Engineer: A tryptophan sits in a loop at this site, next to an aspartate, with charged and hydrophobic residues on the strands that make up much of the rest. The target is a bacterial WYL domain-containing protein, possibly just one domain of it, and the binder is a nanobody.

Target sequence: MNLDEKKAVRILYTNYRGETALRVVYPERIVFDSTDWHPEQQWLLEAFDQDRGAVRLFAMKDIKAWVEME

Starting nanobody: QVQLVESGGSLVQPGGSLRLSCAASGRNVRRYPMGWFRQAPGKEREFVAAINWTDGSTNYADSAKGRFTLSRDNTKNTVYLQMNSLKPDDTAVYYCAAGVDIDLIGRPGGYRYWGQGTQVTVSS

Predicted starting complex, target first:
Amino acid sequence: MNLDEKKAVRILYTNYRGETALRVVYPERIVFDSTDWHPEQQWLLEAFDQDRGAVRLFAMKDIKAWVEME
Amino acid sequence: QVQLVESGGSLVQPGGSLRLSCAASGRNVRRYPMGWFRQAPGKEREFVAAINWTDGSTNYADSAKGRFTLSRDNTKNTVYLQMNSLKPDDTAVYYCAAGVDIDLIGRPGGYRYWGQGTQVTVSS
């Protein structure tokens, strides 16, 4: 997989259990939709999660910060 | 966006074999895990198998284990579902799908990009 490190962002994300952690992600798009994890329609970030090796959806309301890569 | 085209659906006899293909295209398509689902008349869409492009890891529904094999060719952006020992109960439209949440790999709700489907009919 070819990943352009200049397009990576680090997000401070609070998951459904209330756990907050930094995740390195590569954004693809923002969508207004619902999922099994987020049953109400809301703004979601569709992004490749580096640690998971695949795309995930992140609830925009639960992204606490966007931080620069160092 | 992500576009998916299935092929290979056919009429086969019970006990026969068939290989389905799903050609994927679009920006960063290999970031999206790929799944196969099927839908028989009067039934809900059912998970069959899924594969992650990155490490080739697979997940199979119980109905597919031991009979179906999912593989990928990263150079062609294509996944293959090899189906062996086919039974009449395998008759369905088979759909390729690209997932938008790896944590929901076995659920239709984790997939946002779908092909149009290819018909598989197992009949004597």

Analyst: That tryptophan is the target's W37, numbering each chain sequentially rather than by an antibody scheme. Every structure and binding effect here comes from computation, not measurement. Each mutant is built on the best design so far, the incumbent, and compared with it.

Engineer: What does Y113W do in the binder's CDR3?

Analyst: Y113 hydrogen-bonds to the target's R29. With tryptophan, predicted binding is much weaker, and no reliable pose emerges. The larger ring may not fit beside that arginine.

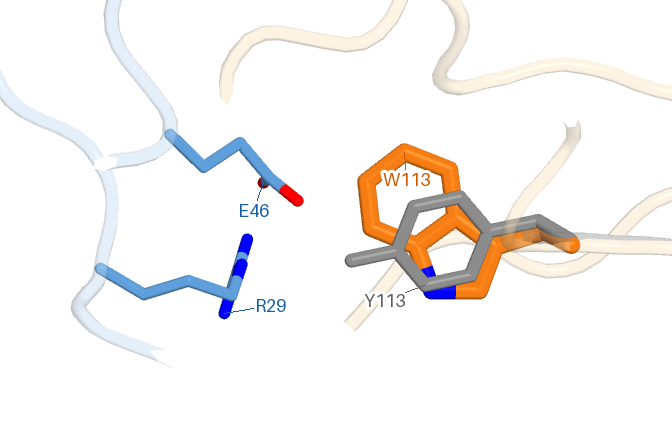
Y113W overlaid on the earlier pose near target R29 and E46, with the old side chain gray, the new one orange and target residues blue. Each close-up shows one of several predicted models, with close polar atoms joined by dashes; the discussion ignores those that don't recur across predictions.

Engineer: And I102S/D103K, in the same loop?

Analyst: I102 rests against the target's R52 and A54, and D103 forms a salt bridge with that R52. The pair is predicted to be very harmful, leaving the binding mode uncertain. Serine offers less hydrophobic surface and lysine could repel the arginine, but their effects can't be separated.

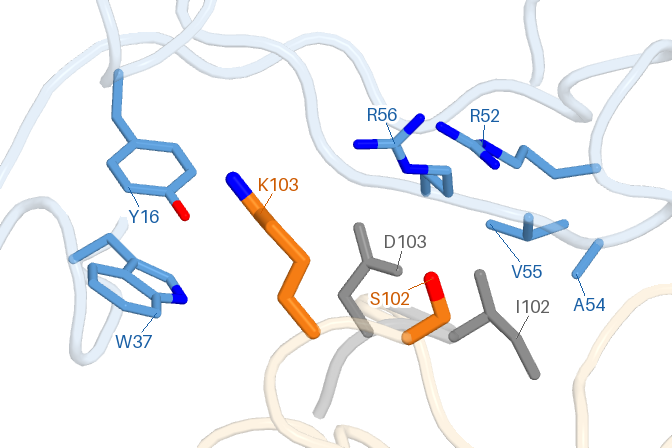
I102S/D103K with target W37, R52, A54 and R56.

Engineer: D101 in CDR3 only grazes the target's W37 and V55. What about D101Y?

Analyst: Predicted binding is sharply reduced. The mutant has no dependable pose, so I can only suggest that the position lacks room for a ring.

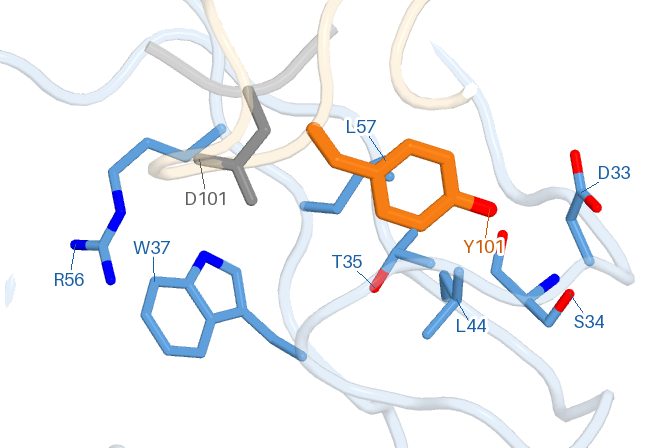
D101Y overlaid on the earlier pose, near target W37, R56 and L57.

Engineer: How does Y32I fare in CDR1?

Analyst: Y32 hydrogen-bonds to the target's R29 and E46 and lies against E46 and V55. Isoleucine makes predicted binding far weaker, with no convincing placement. A branched aliphatic side chain may be a poor substitute for a flat, polar ring among these charges.

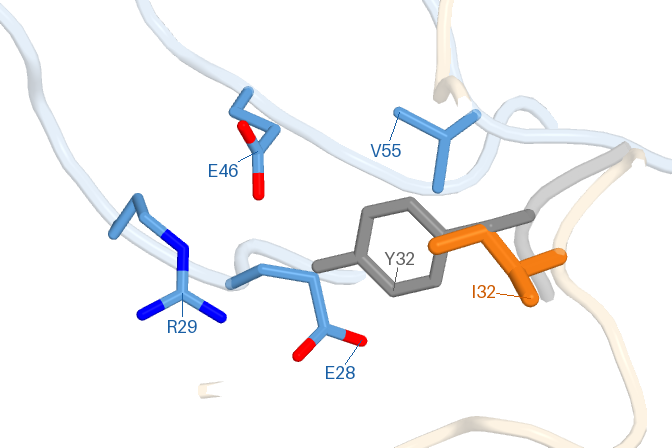
Y32I overlaid on the earlier pose, with target R29, E46 and V55.

Engineer: Back at the aspartate that skims target W37 and V55, what does D101F give?

Analyst: It is predicted to be very harmful, and the complex is again uncertain. Tyrosine's hydroxyl is therefore unlikely to be the problem. Bulk or the lost charge would explain both results.

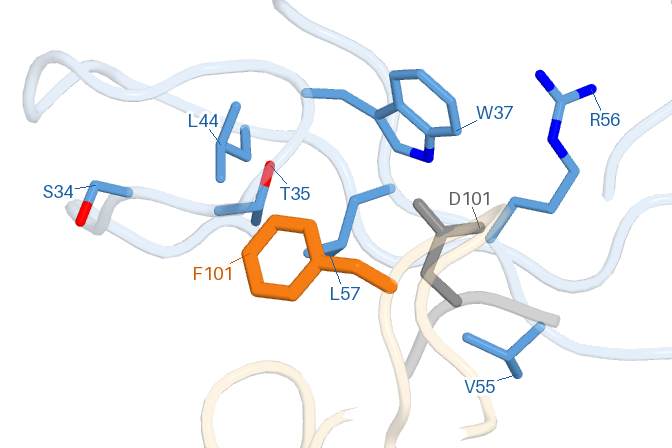
D101F overlaid on the earlier pose, near target W37, V55, R56 and L57.

Engineer: L104 in CDR3 sits against the target's D36 and W37. What happens with L104W?

Analyst: Predicted binding is greatly reduced, and the nanobody has no trustworthy position. An indole may be too large to lie against that loop as leucine does.

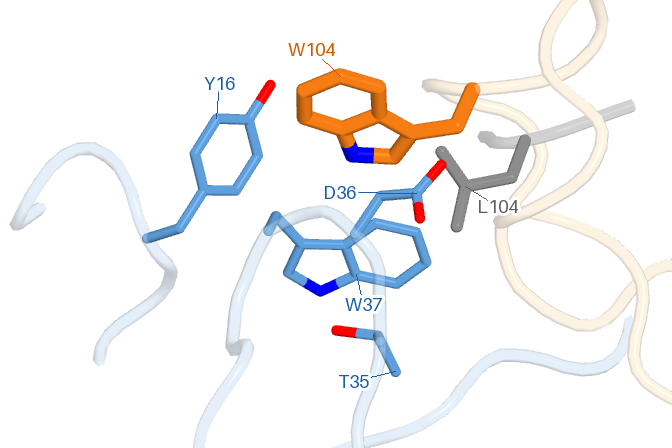
L104W beside target T35, D36 and W37.

Engineer: What about D103L, at the salt bridge to target R52?

Analyst: Predicted binding is stronger, and this mutant becomes the incumbent. L103 lies against the target's R52 and R56, probably using the greasy stems of those arginines. Binder D101 now meets target R56 and L57, and binder N52 hydrogen-bonds to the backbone of target G53, while Y113 loses its bond to target R29. The closer fit seems to outweigh the lost salt bridge.

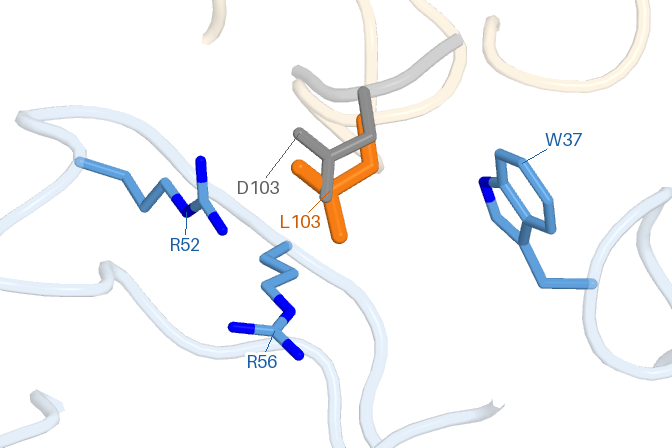
D103L with target W37, R52 and R56.

Engineer: With L103 carried forward, what does L104S do to the leucine against target D36 and W37?

Analyst: It leaves predicted binding much weaker. Serine hydrogen-bonds to D36 but gives up the snug contact with W37. Binder R31 also loses target M1, and binder D101 loses target R56. With both a larger and a smaller residue faring badly, medium hydrophobic bulk seems to suit this spot.

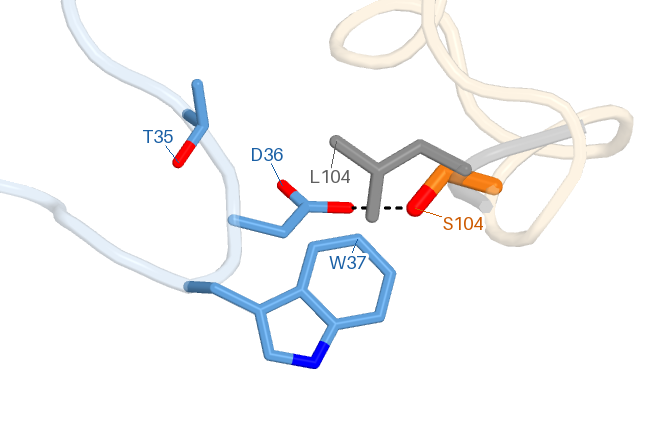
L104S beside target T35, D36 and W37.

Engineer: And N28S in CDR1?

Analyst: The binder's N28 both hydrogen-bonds to and rests against the target's E28. Shortening it is predicted to be very harmful. Serine keeps a hydrogen bond but loses the wider contact, and binder R31 and N52 lose their contacts with target M1 and G53, respectively. Asparagine's reach may help position the loop.

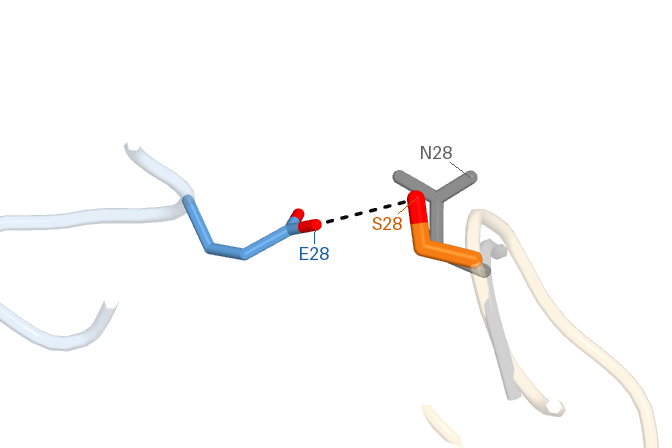
N28S facing target E28.

Engineer: What about R30G/R31W, also in CDR1?

Analyst: R30 just brushes the target's M1. R31 contacts target M1 and F48, forms a salt bridge with E28, and pairs backbone to backbone with V55. For the double mutant, predicted binding is sharply reduced. W31 keeps the backbone bond and reaches target M1, L3, Y26, F48 and V55. Binder R27 takes over the salt bridge and binder T54 gains contacts, though N28, V100 and D101 each lose one. The contacts don't explain so large a drop or say which mutation causes it.

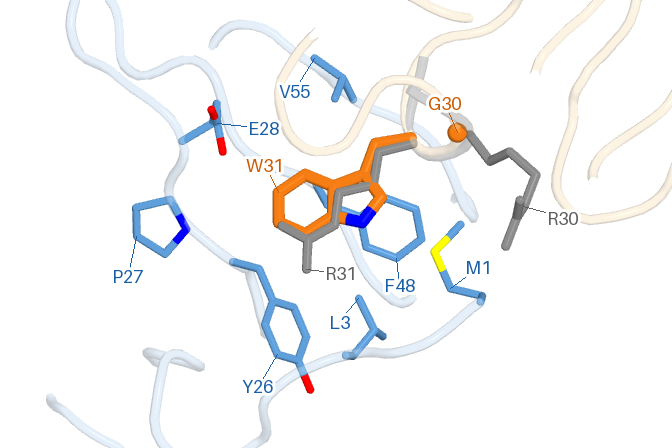
R30G/R31W with target M1, L3, Y26, E28, F48 and V55.

Engineer: How does R31H/Y113L compare?

Analyst: R31 has those same contacts with target M1, E28, F48 and V55, while Y113 now only skirts target R29 and E46. Predicted binding is far weaker, without a credible pose. Histidine may cover too little of the hydrophobic patch, or leucine may unsettle CDR3.

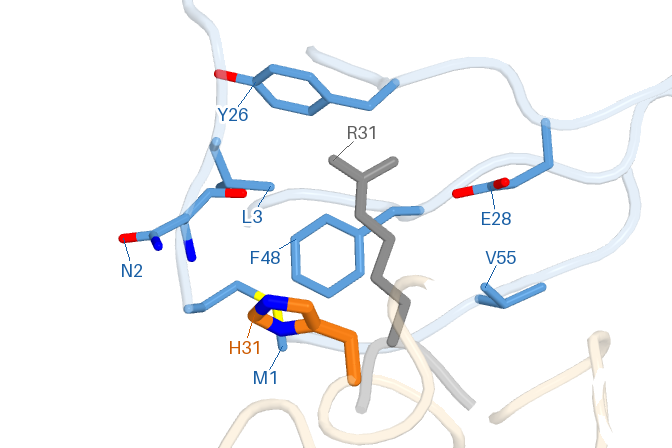
R31H overlaid on the earlier pose, near target M1, L3, Y26, E28 and F48.

Engineer: In CDR2, the binder's N52 hydrogen-bonds to the backbone of target G53. What does N52D do?

Analyst: It is predicted to be very harmful, and no clear binding mode remains. Aspartate is almost the same shape, so I suspect a negative charge is costly this close to the target's backbone.

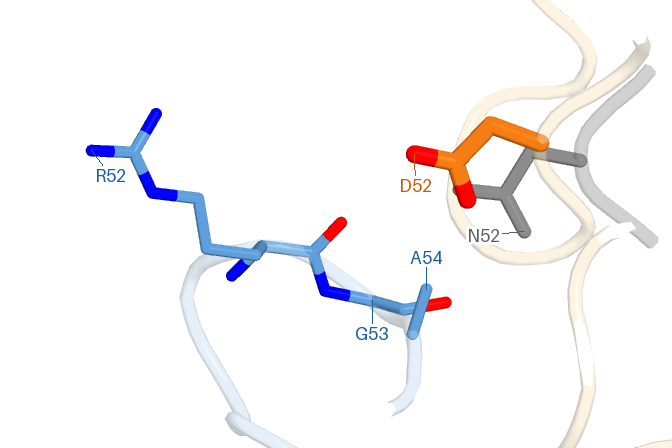
N52D overlaid on the earlier pose, beside target R52, G53 and A54.

Engineer: And R31F/R112G?

Analyst: R31 bridges to target E28 and lies by M1 and F48, and R112 in CDR3 forms a salt bridge with target D33. Predicted binding is greatly reduced, and the pose is unreliable. Both charge pairs are removed together, so neither mutation can be singled out.

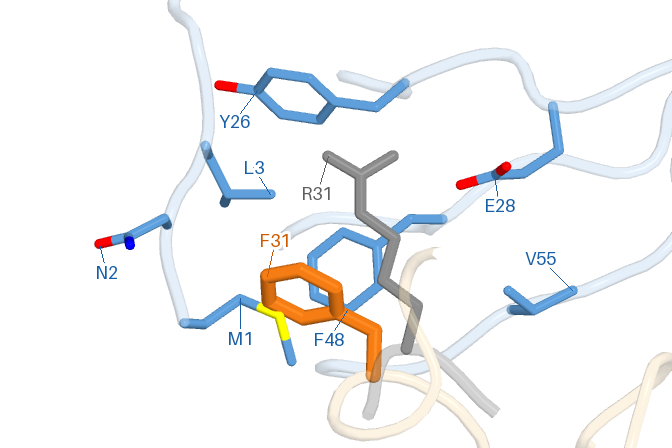
R31F overlaid on the earlier pose, near target L3, Y26, E28, F48 and V55.

Engineer: What about R31Y alone, at that arginine between target M1, E28 and F48?

Analyst: Predicted binding comes out much weaker. Tyrosine touches target L3 and F48 and keeps the backbone bond to V55. Binder R27 picks up target E28 but approaches the like-charged target K6, and binder N28, N52 and D101 each lose a contact. This ring may cover too little of the patch to repay those losses.

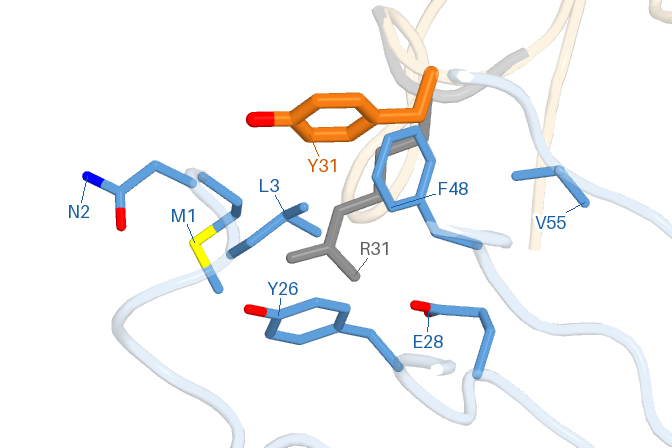
R31Y with target L3, Y26, E28, F48 and V55.

Engineer: R30 has only that glancing contact with target M1. What does R30G do by itself?

Analyst: It is predicted to be very harmful, with no settled pose. So slight a contact doesn't explain that, but glycine may make CDR1 too flexible. This mutation could account for the drop with R30G/R31W.

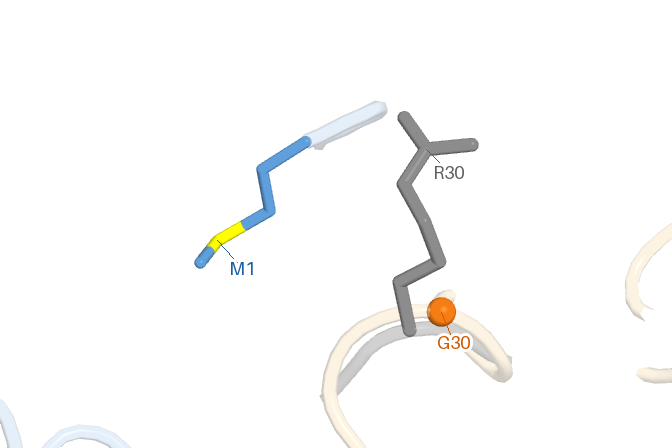
R30G near target M1.

Engineer: And R112N, at the salt bridge to target D33?

Analyst: Predicted binding is sharply reduced, and the nanobody can't be placed with confidence. Asparagine is shorter and neutral, so the likely cause is the lost charge pair, which R112G also removes.

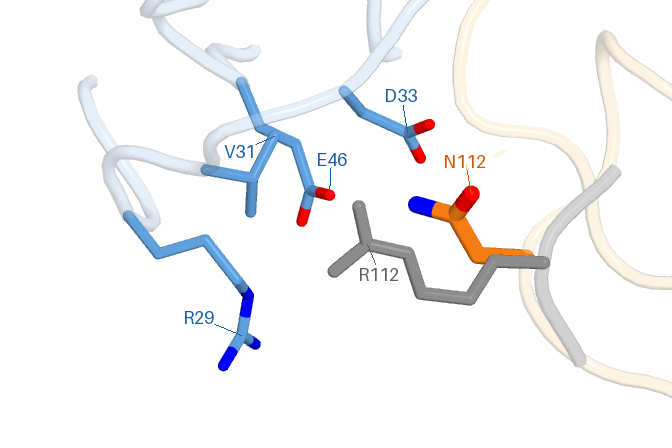
R112N overlaid on the earlier pose, near target R29, D33 and E46.

Engineer: What happens with R31W/N52L?

Analyst: Binder R31 contacts target M1, E28, F48 and V55, and binder N52 bonds to the backbone of target G53. With both replaced, predicted binding is improved, making this the new incumbent. W31 spreads across target L3, Y26, F48 and V55 and keeps the backbone bond, while L52 only brushes target R52 and A54. Binder R27 forms a salt bridge with target E28, and binder T54 meets F48. Binder N28 loses some contact with E28, and V100 loses its backbone bond to target L57. The indole's broad hydrophobic coverage is a plausible reason, but neither mutation is seen alone, so the credit belongs to the pair.

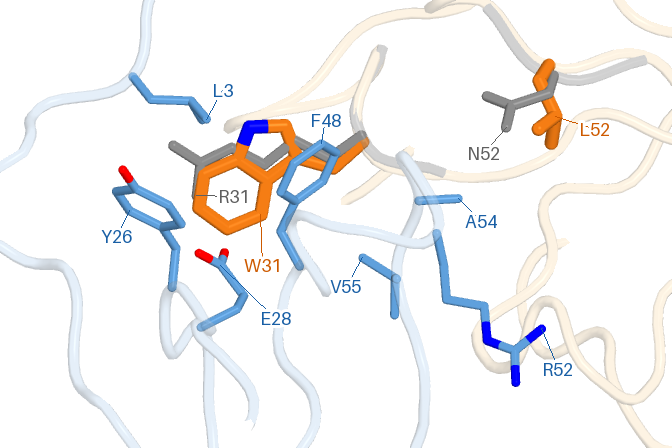
R31W/N52L with target L3, Y26, F48, R52, A54 and V55.

Engineer: With W31, L52 and L103 in place, D101 lies against target R56 and L57. How does D101Y fare here?

Analyst: Predicted binding is far weaker, and the pose is again doubtful. The result holds in both backgrounds, suggesting that this position needs a small side chain, a negative charge near R56, or both.

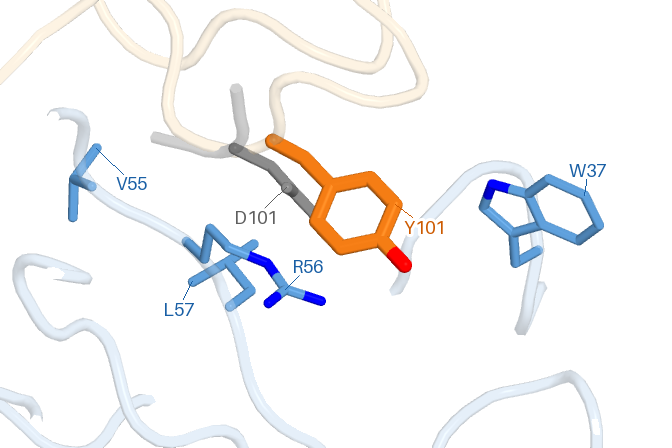
D101Y beside target W37, V55, R56 and L57.

Engineer: And Y32H, where the tyrosine now hydrogen-bonds to target E46 and rests on V55?

Analyst: Predicted binding is essentially unchanged, so the incumbent stays. Histidine keeps the V55 contact without the hydrogen bond. Set beside Y32I, this suggests that a flat ring matters more than that bond, though the backgrounds differ.

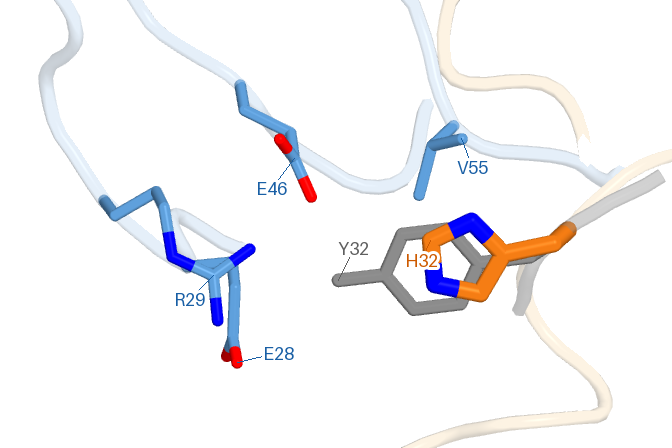
Y32H with target E28, R29, E46 and V55.

Engineer: Which design is best overall?

Analyst: The one carrying R31W/N52L/D103L. Its predicted binding is much stronger than the starting nanobody's, and its interface is modelled with confidence.

Final sequence: QVQLVESGGSLVQPGGSLRLSCAASGRNVRWYPMGWFRQAPGKEREFVAAILWTDGSTNYADSAKGRFTLSRDNTKNTVYLQMNSLKPDDTAVYYCAAGVDILLIGRPGGYRYWGQGTQVTVSS

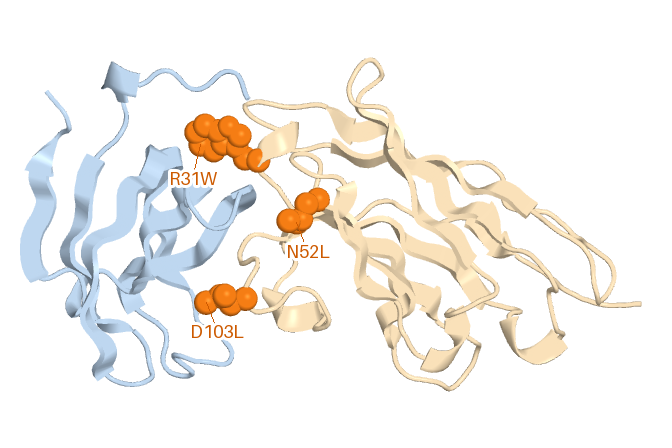
The final complex, with the target pale blue, the binder pale orange and the side chains that differ from the start as orange spheres.

Engineer: So what does this target want from a binder?

Analyst: The predictions favor hydrophobic contact of the right size, supported by a few polar links. In CDR1, that means tryptophan at 31 over the target's L3, Y26, F48 and V55, favored together with leucine at 52 in CDR2. It also means a flat ring at 32 on target V55, asparagine at 28 facing target E28, and arginine kept at 30.

In CDR3, they favor leucine at 103 along target R52 and R56, leucine at 104 against target W37, aspartate at 101, and arginine at 112 paired with target D33. Binder I102 and the salt bridge from R107 to target D36 are part of the modelled interface too, though neither is changed alone.

The predictions argue against aromatic rings at binder position 101, tryptophan at 104 or 113, serine at 28 or 104, glycine at 30, tyrosine at 31, isoleucine at 32, a negative charge at 52, and giving up the positive charge at 112.